Biochemist: The target is a cupin domain-containing protein from Rhodospirillales, with this sequence: MTAAGNWQITAMLRYPVAMNTPTDWRNAVQVRRATALADERAMQGGRTTVFDFSGIGGSEKAWVGSVHVAPGSNTGPHTHGRHEVMIHAVRGRSEIRWGARLEYAIEIGPGDAVYFAPHVPHQERSLETTEMVEYLVVRSDNEKIANQLPDVQPVENPQCF
The starting design is a minibinder: GKEELRKALEARLKALYRARSNVDDQIDVNLWSGGDGHLKEKRQDEYFAERRGIKAQIDAVKAQLAALN

Predicted structure:
């Protein structure tokens, strides 16, 4: 008996295999192309997702997207709940503050990558006055979690790294 | 027929994914907006409730499609 895939008929019937393998591979690879129109769309709010893969039955177990942040924009203090979130900075400079009172701070810029642990209180701020900031963002699944922390009292002078 | 039902369910699933993406965009716009943090939190809760409703519909349509084997 091979180990590789010659399942017993009874085992297959009792434990149905979840069908993640399509019968037609045509749409199994999906590409998002950058365009000038996507750049214009990104400037319509403080932060706009330029692309992701969630809209047509794409990614289920991870989320990745490109986001643009308008000059001078910031979040309020928040967490991503149970998610691990990672950022690769593509364009522009930004500040990240984190901690229960946002007592830690760091500047990031193009080429840098950031990891946000589950539940970490943090705030992001663009340091650009004229150009947008661009991130590639990864979330640990396709759920959306952004819990506002409106009562956080930031320290006046964070420890900078 | 069965094929027409499958196509209708696939079209509905696609629309639901788009609606979910639109809500996710609004969550991000709210997070990065100015204004009162408690009002933003209330607005965020409303978006999450909407998103949960869309997810339930997606799950239902996926189940219907699976039943058409």
């Amino acid at each position: 008996m091979t180990a590789a895939g010659n399942w017993q008929i009874t085992a297959m019937l009792r434990y149905p295999v979840a069908m993640n393998t399509p019968t037609d591979w045509r749409n199994a690879v999906q590409v998002r192309r950058a365009t000038a129109l996507a750049d214009e769309r990104a400037m319509q709010g403080g932060r706009t997702t330029v692309f992701d893969f969630s809209g047509i039955g794409g990614s289920e177990k991870a989320w990745v997207g490109s986001v643009h942040v308008a000059p001078g924009s910031n979040t309020g203090p928040h967490t991503h709940g149970r998610h691990e979130v990672m950022i690769h900075a593509v364009r522009g400079r930004s500040e990240i503050r984190w901690g229960a009172r946002l007592e830690y701070a760091i500047e990031i810029g193009p080429g840098d990558a950031v990891y946000f642990a589950p539940h970490v209180p943090h705030q992001e701020r663009s340091l650009e006055t004229t150009e947008m900031v661009e991130y590639l963002v990864v979330r640990s699944d396709n759920e959306k979690i952004a819990n506002q922390l409106p009562d956080v009292q930031p320290v006046e002078n964070p420890q900078c790294f | 027929g069965k094929e027409e039902l499958r196509k209708a369910l696939e079209a509905r699933l696609k629309a639901l994914y788009r609606a979910r993406s639109n809500v996710d965009d609004q969550i991000d716009v709210n997070l990065w907006s100015g204004g009162d943090g408690h009002l933003k939190e209330k607005r965020q809760d409303e978006y999450f409730a909407e998103r949960r409703g869309i997810k339930a519909q997606i799950d239902a349509v996926k189940a219907q499609l699976a039943a058409l084997n």
Every structure and binding effect here comes from a model, not a measurement, so experiments could well disagree. The first mutant is G37N, at the start of helix 2. What does G37 do in the template?

Structural biologist: Very little. It only grazes the target's P150. G37N is predicted to be neutral, so the template stays as it is. N37 makes fuller contact with P150, but a polar side chain against a proline probably gains little from that.

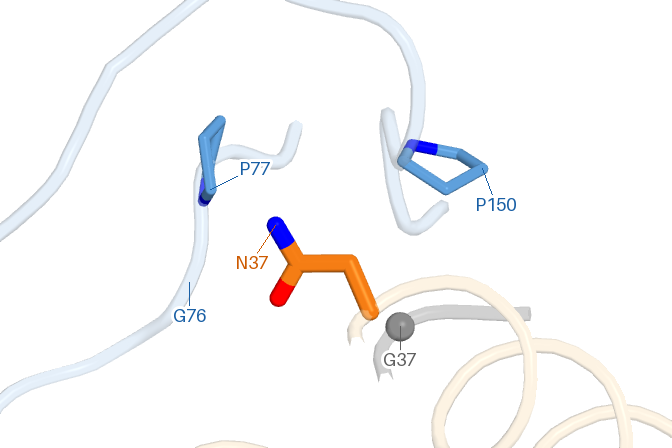
Close-up of G37N, old side chain gray and new one orange, with target residues G76, P77 and P150 in blue. The close-ups each come from a single predicted structure, whose polar contacts are dashed; a bond that most other predictions lack is treated as absent in the text.

Biochemist: Next is F48H, in the middle of helix 2. F48 lies against the target's I145 and A146. What happens when that phenylalanine becomes histidine?

Structural biologist: The mutation is predicted to be strongly beneficial, and H48 enters the template. The new side chain still covers I145 and A146, reaches N147 as well, and hydrogen-bonds to the backbone of A146. The likely reason is that histidine stays flat and aromatic while offering the polar group that phenylalanine lacks. R51, one turn further along, also picks up a hydrogen bond to the target's N142.

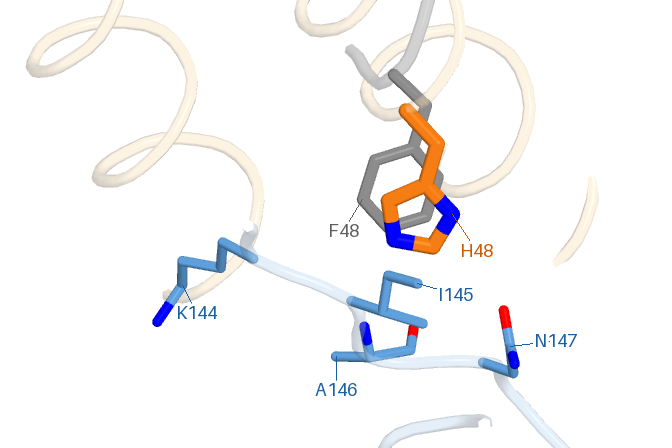
Close-up of F48H beside target residues K144, I145, A146 and N147.

Biochemist: Now S21N, on helix 1. S21 sits near the target's R41, S54 and G55 without pressing firmly on any of them. Does a longer polar side chain change that?

Structural biologist: It is predicted to be neutral, and S21 stays. N21 is still only loosely placed near R41 and S54. Both side chains are small, polar and uncharged, so a similar result is plausible. Some contacts shift elsewhere: L31 gains the target's A146, while Y17 loses G57 and R51 loses its hydrogen bond to N142.

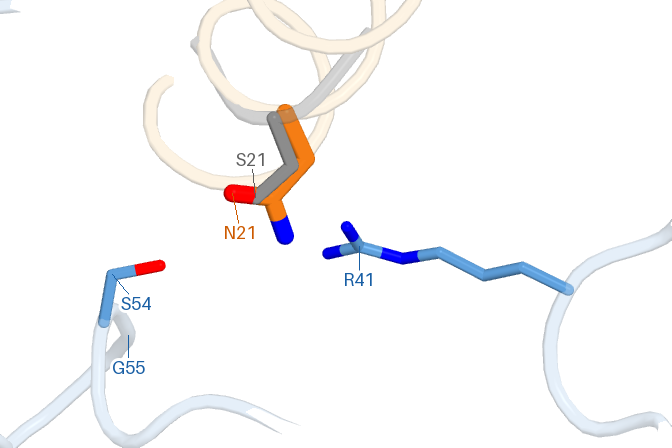
Close-up of S21N with target residues R41, S54 and G55.

Biochemist: The next mutant is W32Y, near the end of helix 1. What is W32 touching?

Structural biologist: A broad patch of the target: G46, R47, V69, S73, N74 and T75. Replacing it with tyrosine is predicted to be beneficial, so Y32 joins H48 in the template. Y32 keeps all of those contacts except G46. The improvement comes despite the loss of a salt bridge between the binder's D25 and the target's R41. One possible reason is that a smaller aromatic ring with a hydroxyl suits this largely polar patch better than the bulkier indole.

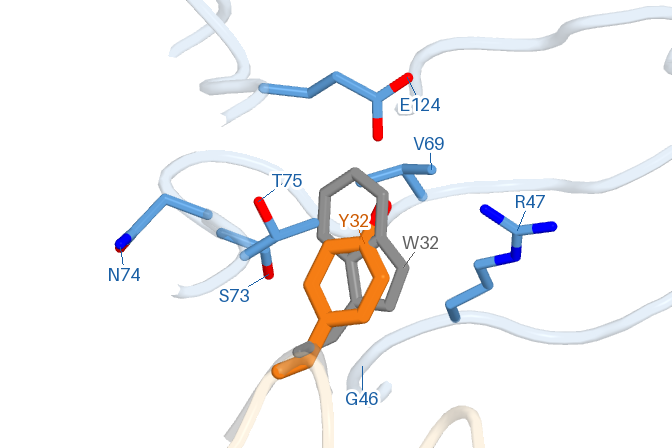
Close-up of W32Y with target residues G46, R47, V69, S73, N74, T75 and E124.

Biochemist: The following mutant combines R6Y, I27H and K62R. R6 and I27 are on helix 1, and K62 is near the end of helix 2. What do the three do in the template?

Structural biologist: R6 has no lasting contact with the target, I27 lies against K144, and K62 forms a salt bridge with E60. Together, the mutations are predicted to be strongly deleterious, and the template is unchanged. The model doesn't settle on a reliable binding pose for this mutant, so there are no new contacts to interpret. Nor can the loss be assigned to any one of the three.

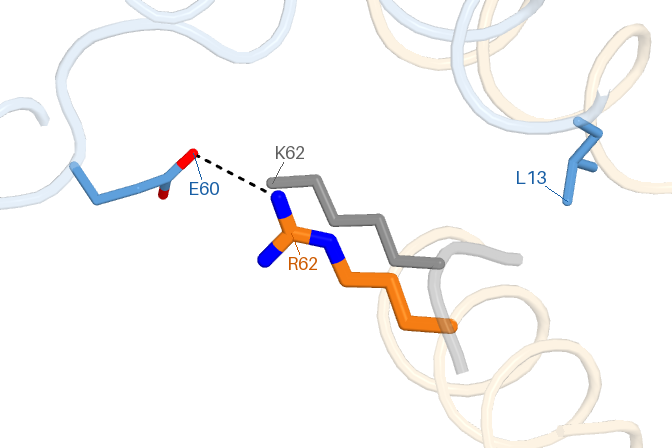
Close-up of K62R, one of the three mutations, with target residues L13 and E60.

Biochemist: Q26E comes next, on helix 1. It turns a neutral side chain into an acidic one. Is anything on the target close enough to notice?

Structural biologist: No, Q26 makes no steady contact. The mutation is predicted to be neutral and isn't carried forward. E26 makes no steady contact either, so the added charge probably has no close partner to act on.

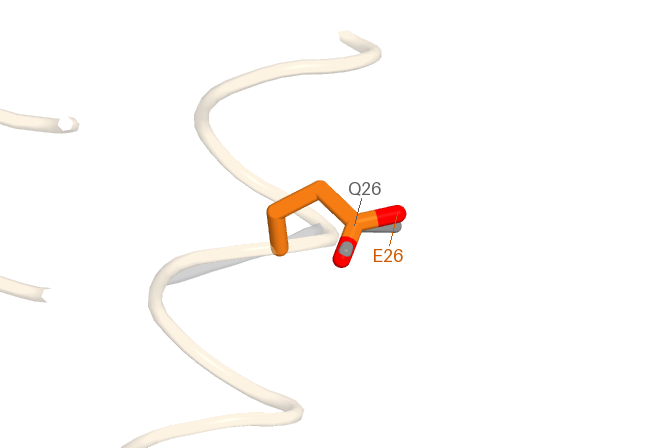
Close-up of Q26E, where no target residue is near enough to be drawn.

Biochemist: Another triple mutant: L13F, Y17F and Y32L, all on helix 1. L13 has no steady contact. Y17 packs against the target's G55, I56 and G57, and Y32 covers R47, V69, S73, N74 and T75. How does the set fare?

Structural biologist: It is predicted to be deleterious, so the template keeps L13, Y17 and Y32. F13 gains contact with I56, but F17 loses G57. L32 regains G46 yet loses V69 and S73. R20 and R51 each lose a hydrogen bond to N142, and L31 loses a backbone hydrogen bond to G76. Removing two tyrosine hydroxyls and one aromatic ring may cost more than the extra contact at I56 returns, but this mutant can't separate the three effects.

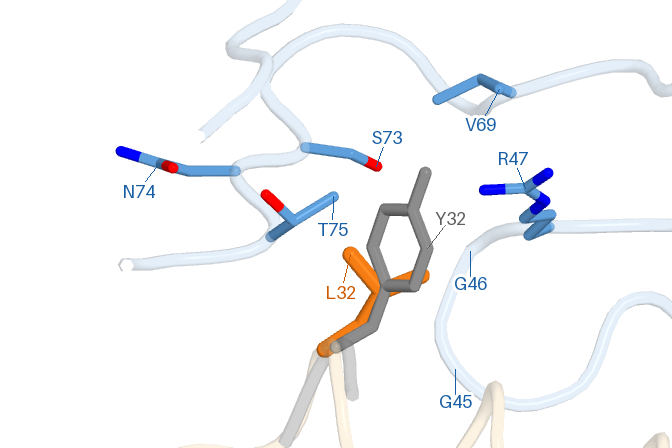
Close-up of Y32L, one of the three mutations, with target residues G45, G46, R47, V69, S73, N74 and T75.

Biochemist: L13M tests position 13 alone. L13 still has no steady contact in the template. Does methionine find one?

Structural biologist: The mutation is predicted to be neutral, and L13 remains. M13 does reach the target's I56, but the added contact brings no predicted gain. Leucine and methionine are both hydrophobic and similar in size, so the swap is probably a mild one.

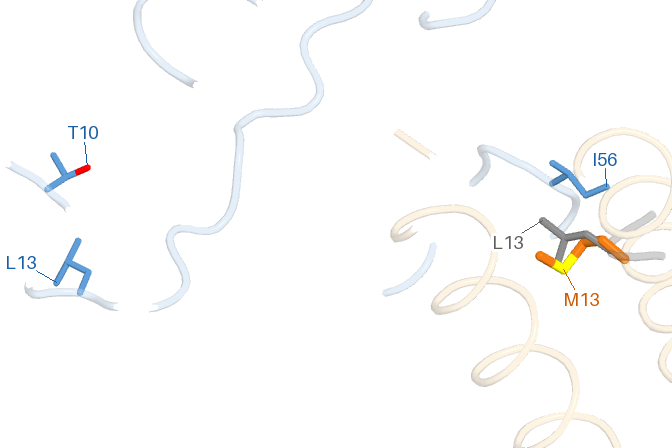
Close-up of L13M with target residues T10, L13 and I56.

Biochemist: A66I is near the far end of helix 2, where A66 has no steady contact with the target. Does a larger hydrophobic side chain matter there?

Structural biologist: It is predicted to be neutral, and A66 stays. I66 doesn't settle against the target either, so the extra bulk probably has nothing to pack on.

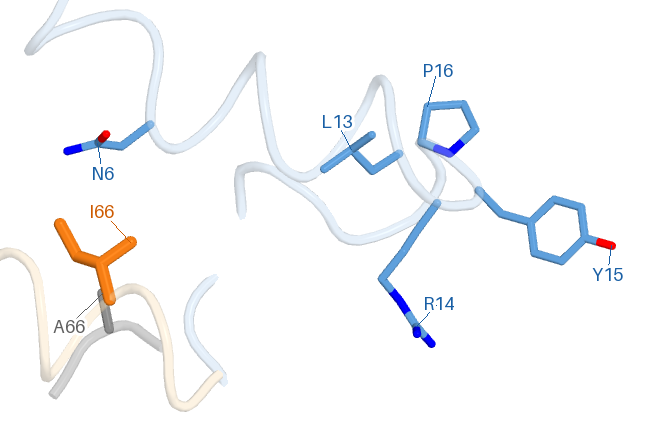
Close-up of A66I with target residues N6, L13, R14, Y15 and P16.

Biochemist: E10S, on helix 1, removes a negative charge. What does E10 contact?

Structural biologist: Nothing steadily, and the same is true of S10. The mutation is predicted to be neutral, so the template doesn't change. Without a close partner, the lost charge probably matters little. The backbone hydrogen bond between L31 and the target's G76 disappears in this model, yet the prediction hardly moves.

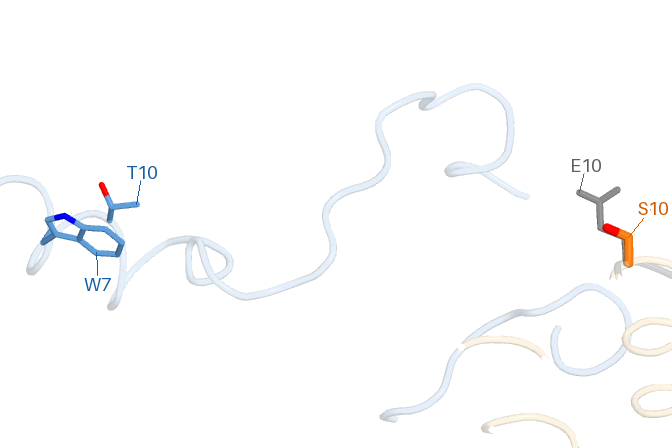
Close-up of E10S with target residues W7 and T10.

Biochemist: The next mutant carries K14R on helix 1, plus Q44M and R51N on helix 2. What are those residues doing beforehand?

Structural biologist: K14 only brushes the target's N6. Q44 packs on Q148 and hydrogen-bonds to the backbone of A146. R51 packs on E143 and K144 and hydrogen-bonds to N142, but its positive charge also sits close to that of R139. The triple mutant is predicted to be beneficial, and all three mutations enter the template. M44 packs on both A146 and Q148, while R14 and N51 make no steady contact. Relief of the repulsion between R51 and R139 could contribute, but the three mutations aren't tested separately.

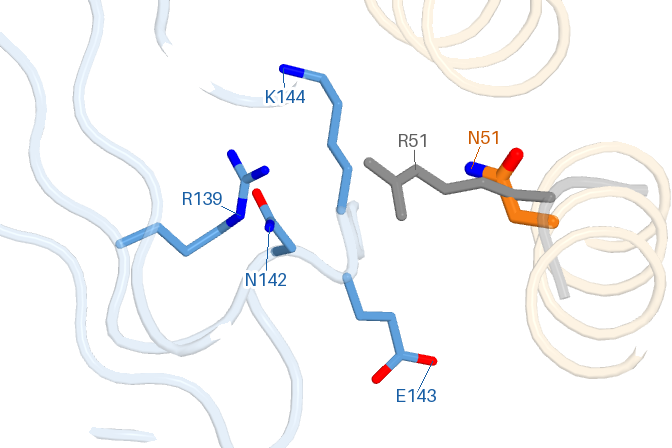
Close-up of R51N, one of the three mutations, with target residues R139, N142, E143 and K144.

Biochemist: Now D28L, R52K and K62R together. D28 is on helix 1, the other two on helix 2. Which of them matter to the template's interface?

Structural biologist: D28 packs on the target's R47 and forms salt bridges with both R47 and K144. R52 only skims E143, and K62 pairs with E60. The combination is predicted to be strongly deleterious and is dropped. Again the model gives no dependable pose. Losing the negative charge at 28 is a plausible cause, but this mutant can't prove it.

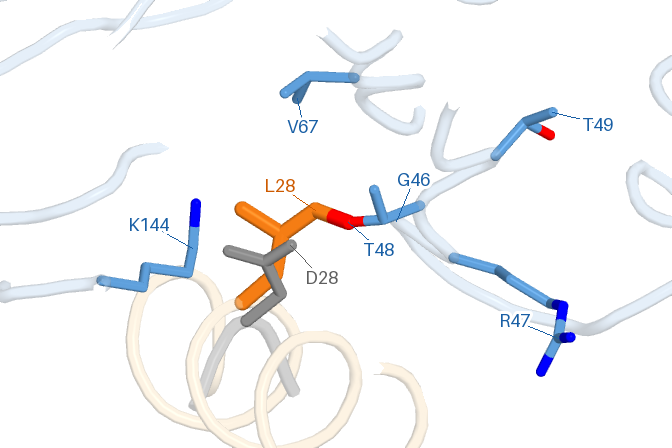
Close-up of D28L, one of the three mutations, with target residues G46, R47, T48, T49, V67 and K144.

Biochemist: D28S changes that position alone. Serine is small and polar but uncharged. Is that enough beside R47 and K144?

Structural biologist: Apparently not: the mutation is predicted to be strongly deleterious, and D28 stays. S28 has only faint contact with R47 and K144, and both salt bridges are gone. The simplest inference is that these two positive target residues need a negative partner. L31 also loses its backbone hydrogen bond to G76, and H48 loses N147.

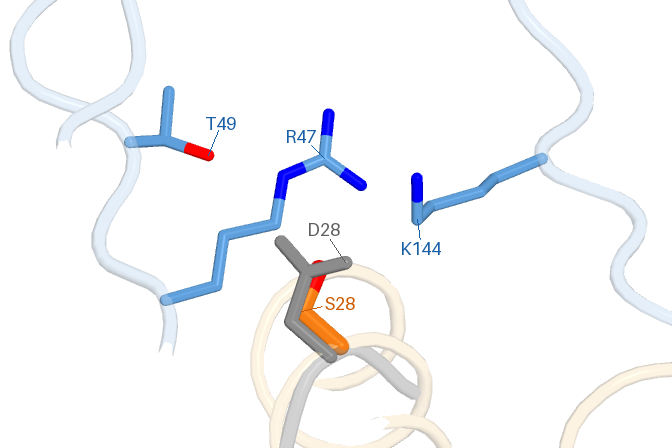
Close-up of D28S with target residues R47, T49 and K144.

Biochemist: D28Y appears next with Y32N and H38V. In the template, D28 holds its salt bridges to R47 and K144, and Y32 covers the patch from G46 to T75. What about H38, at the start of helix 2?

Structural biologist: H38 packs on the target's P150 and hydrogen-bonds to D151. The triple mutant is predicted to be strongly deleterious, and none of it is kept. There is no trustworthy pose from which to read new contacts. The missing acid at 28 probably contributes, given the result for D28S, but the shares of Y32N and H38V remain unknown.

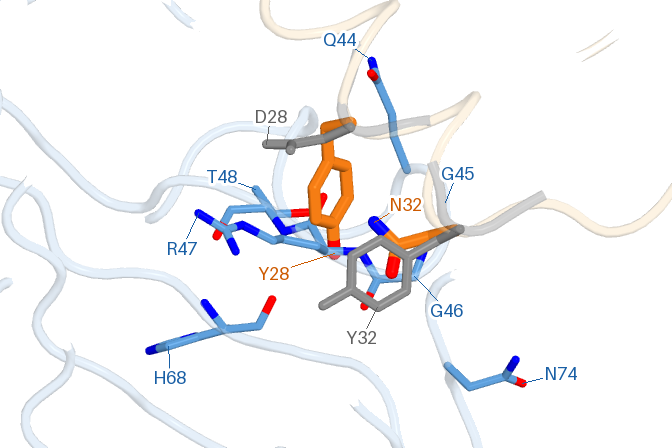
Close-up of D28Y and Y32N laid onto the earlier design's pose, with target residues Q44, G45, G46, R47, T48, H68 and N74.

Biochemist: Y17N tests the helix 1 tyrosine that packs on G55, I56 and G57. Can a smaller polar side chain do its job?

Structural biologist: The mutation is predicted to be deleterious, so Y17 is retained. N17 keeps only the contact with G55. Asparagine is probably too small and too polar to replace the aromatic surface over I56. The L31 backbone hydrogen bond to G76 is lost too.

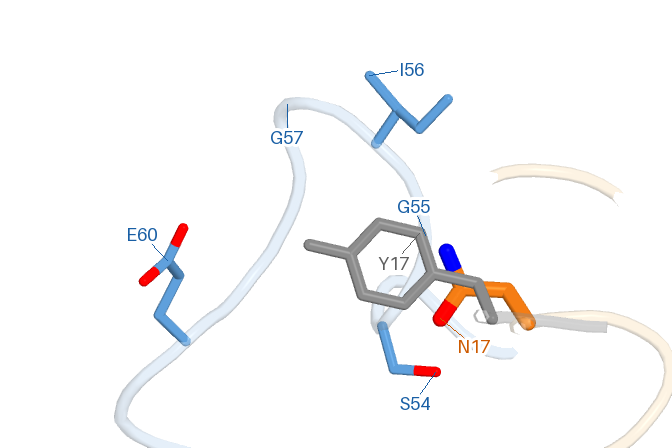
Close-up of Y17N with target residues S54, G55, I56, G57 and E60.

Biochemist: Three helix 2 mutations come together next: H38K, M44I and H48N. H38 contacts P150 and D151, M44 packs on A146 and Q148, and H48 covers I145 to N147 while hydrogen-bonding to the backbone of A146. What is the result?

Structural biologist: It is predicted to be strongly deleterious, and the template keeps all three original residues. K38 has no steady contact, I44 keeps only Q148, and N48 has just weak contact with K144, A146 and N147, without the hydrogen bond. Loss of the aromatic ring at 48 may be part of the cause, but the three effects can't be separated.

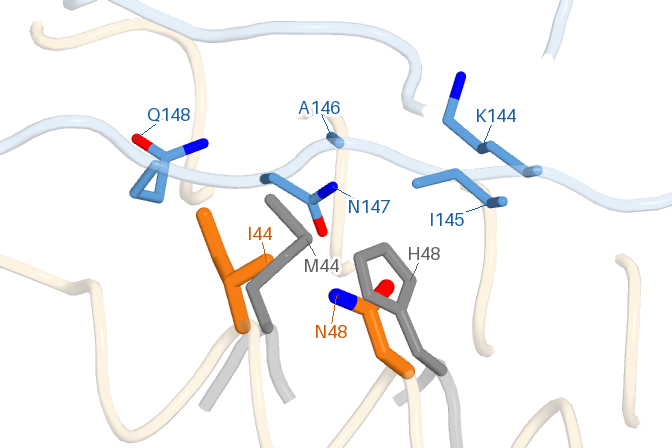
Close-up of M44I and H48N, two of the three mutations, with target residues K144, I145, A146, N147 and Q148.

Biochemist: M44F changes position 44 alone. Would an aromatic ring pack better on A146 and Q148 than methionine does?

Structural biologist: It is predicted to be deleterious, so M44 stays. F44 touches the same two target residues, but L31 loses A146 and its hydrogen bond to G76, and E41 loses P150. A bulkier, more rigid side chain may be disturbing its neighbours.

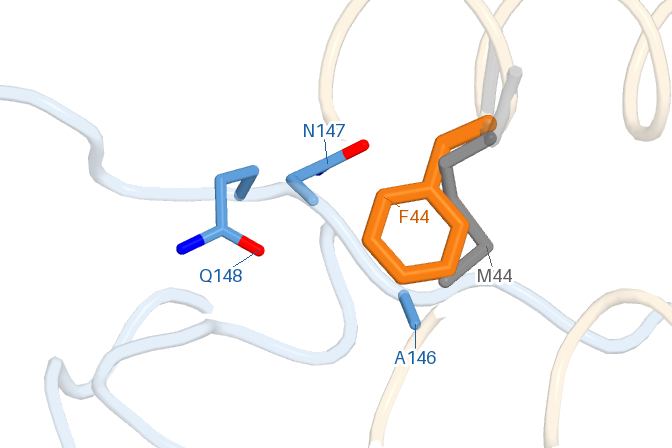
Close-up of M44F with target residues A146, N147 and Q148.

Biochemist: Which design comes out best overall?

Structural biologist: The template that carries K14R, W32Y, Q44M, F48H and R51N. It is predicted to bind far better than the starting design, and its modelled interface is confident. Its sequence is: GKEELRKALEARLRALYRARSNVDDQIDVNLYSGGDGHLKEKRMDEYHAENRGIKAQIDAVKAQLAALN

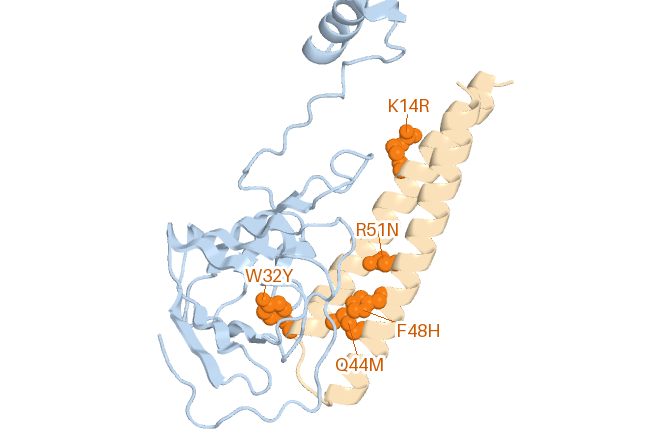
The whole final complex, target pale blue and binder pale orange, with side chains that differ from the start shown as orange spheres.

Biochemist: What does this target want from a binder, then?

Structural biologist: The predictions favor an acid at position 28, facing the target's R47 and K144. Serine alone fails there, and both mutants with leucine or tyrosine at 28 also do badly, though in company. At 48, they favor histidine over phenylalanine, because it can cover I145 to N147 and also bond to the A146 backbone.

At 32, a tyrosine suits the patch around R47 and N74 better than tryptophan. Leucine and asparagine appear there only in poorly predicted combinations, so the case against them is weaker. At 17, keep a large aromatic side chain over G55, I56 and G57, since asparagine is too little. At 44, methionine is preferred to phenylalanine. Its advantage over glutamine is less certain, because it arrived with two other mutations.

H38, I27 and K62 make sensible contacts with P150 and D151, K144, and E60, but they change only in combinations, so their individual worth is unproven. Positions 10, 26 and 66 lack steady contacts and tolerate the single changes tried. So do 13, 21 and 37, near the target but not critical in these tests.

The main things to avoid are losing the charge at 28, shrinking the side chain at 17, and adding a rigid ring at 44. Nor should contacts simply be counted: L13M gains one without a predicted benefit, while W32Y loses some and is still predicted to improve binding.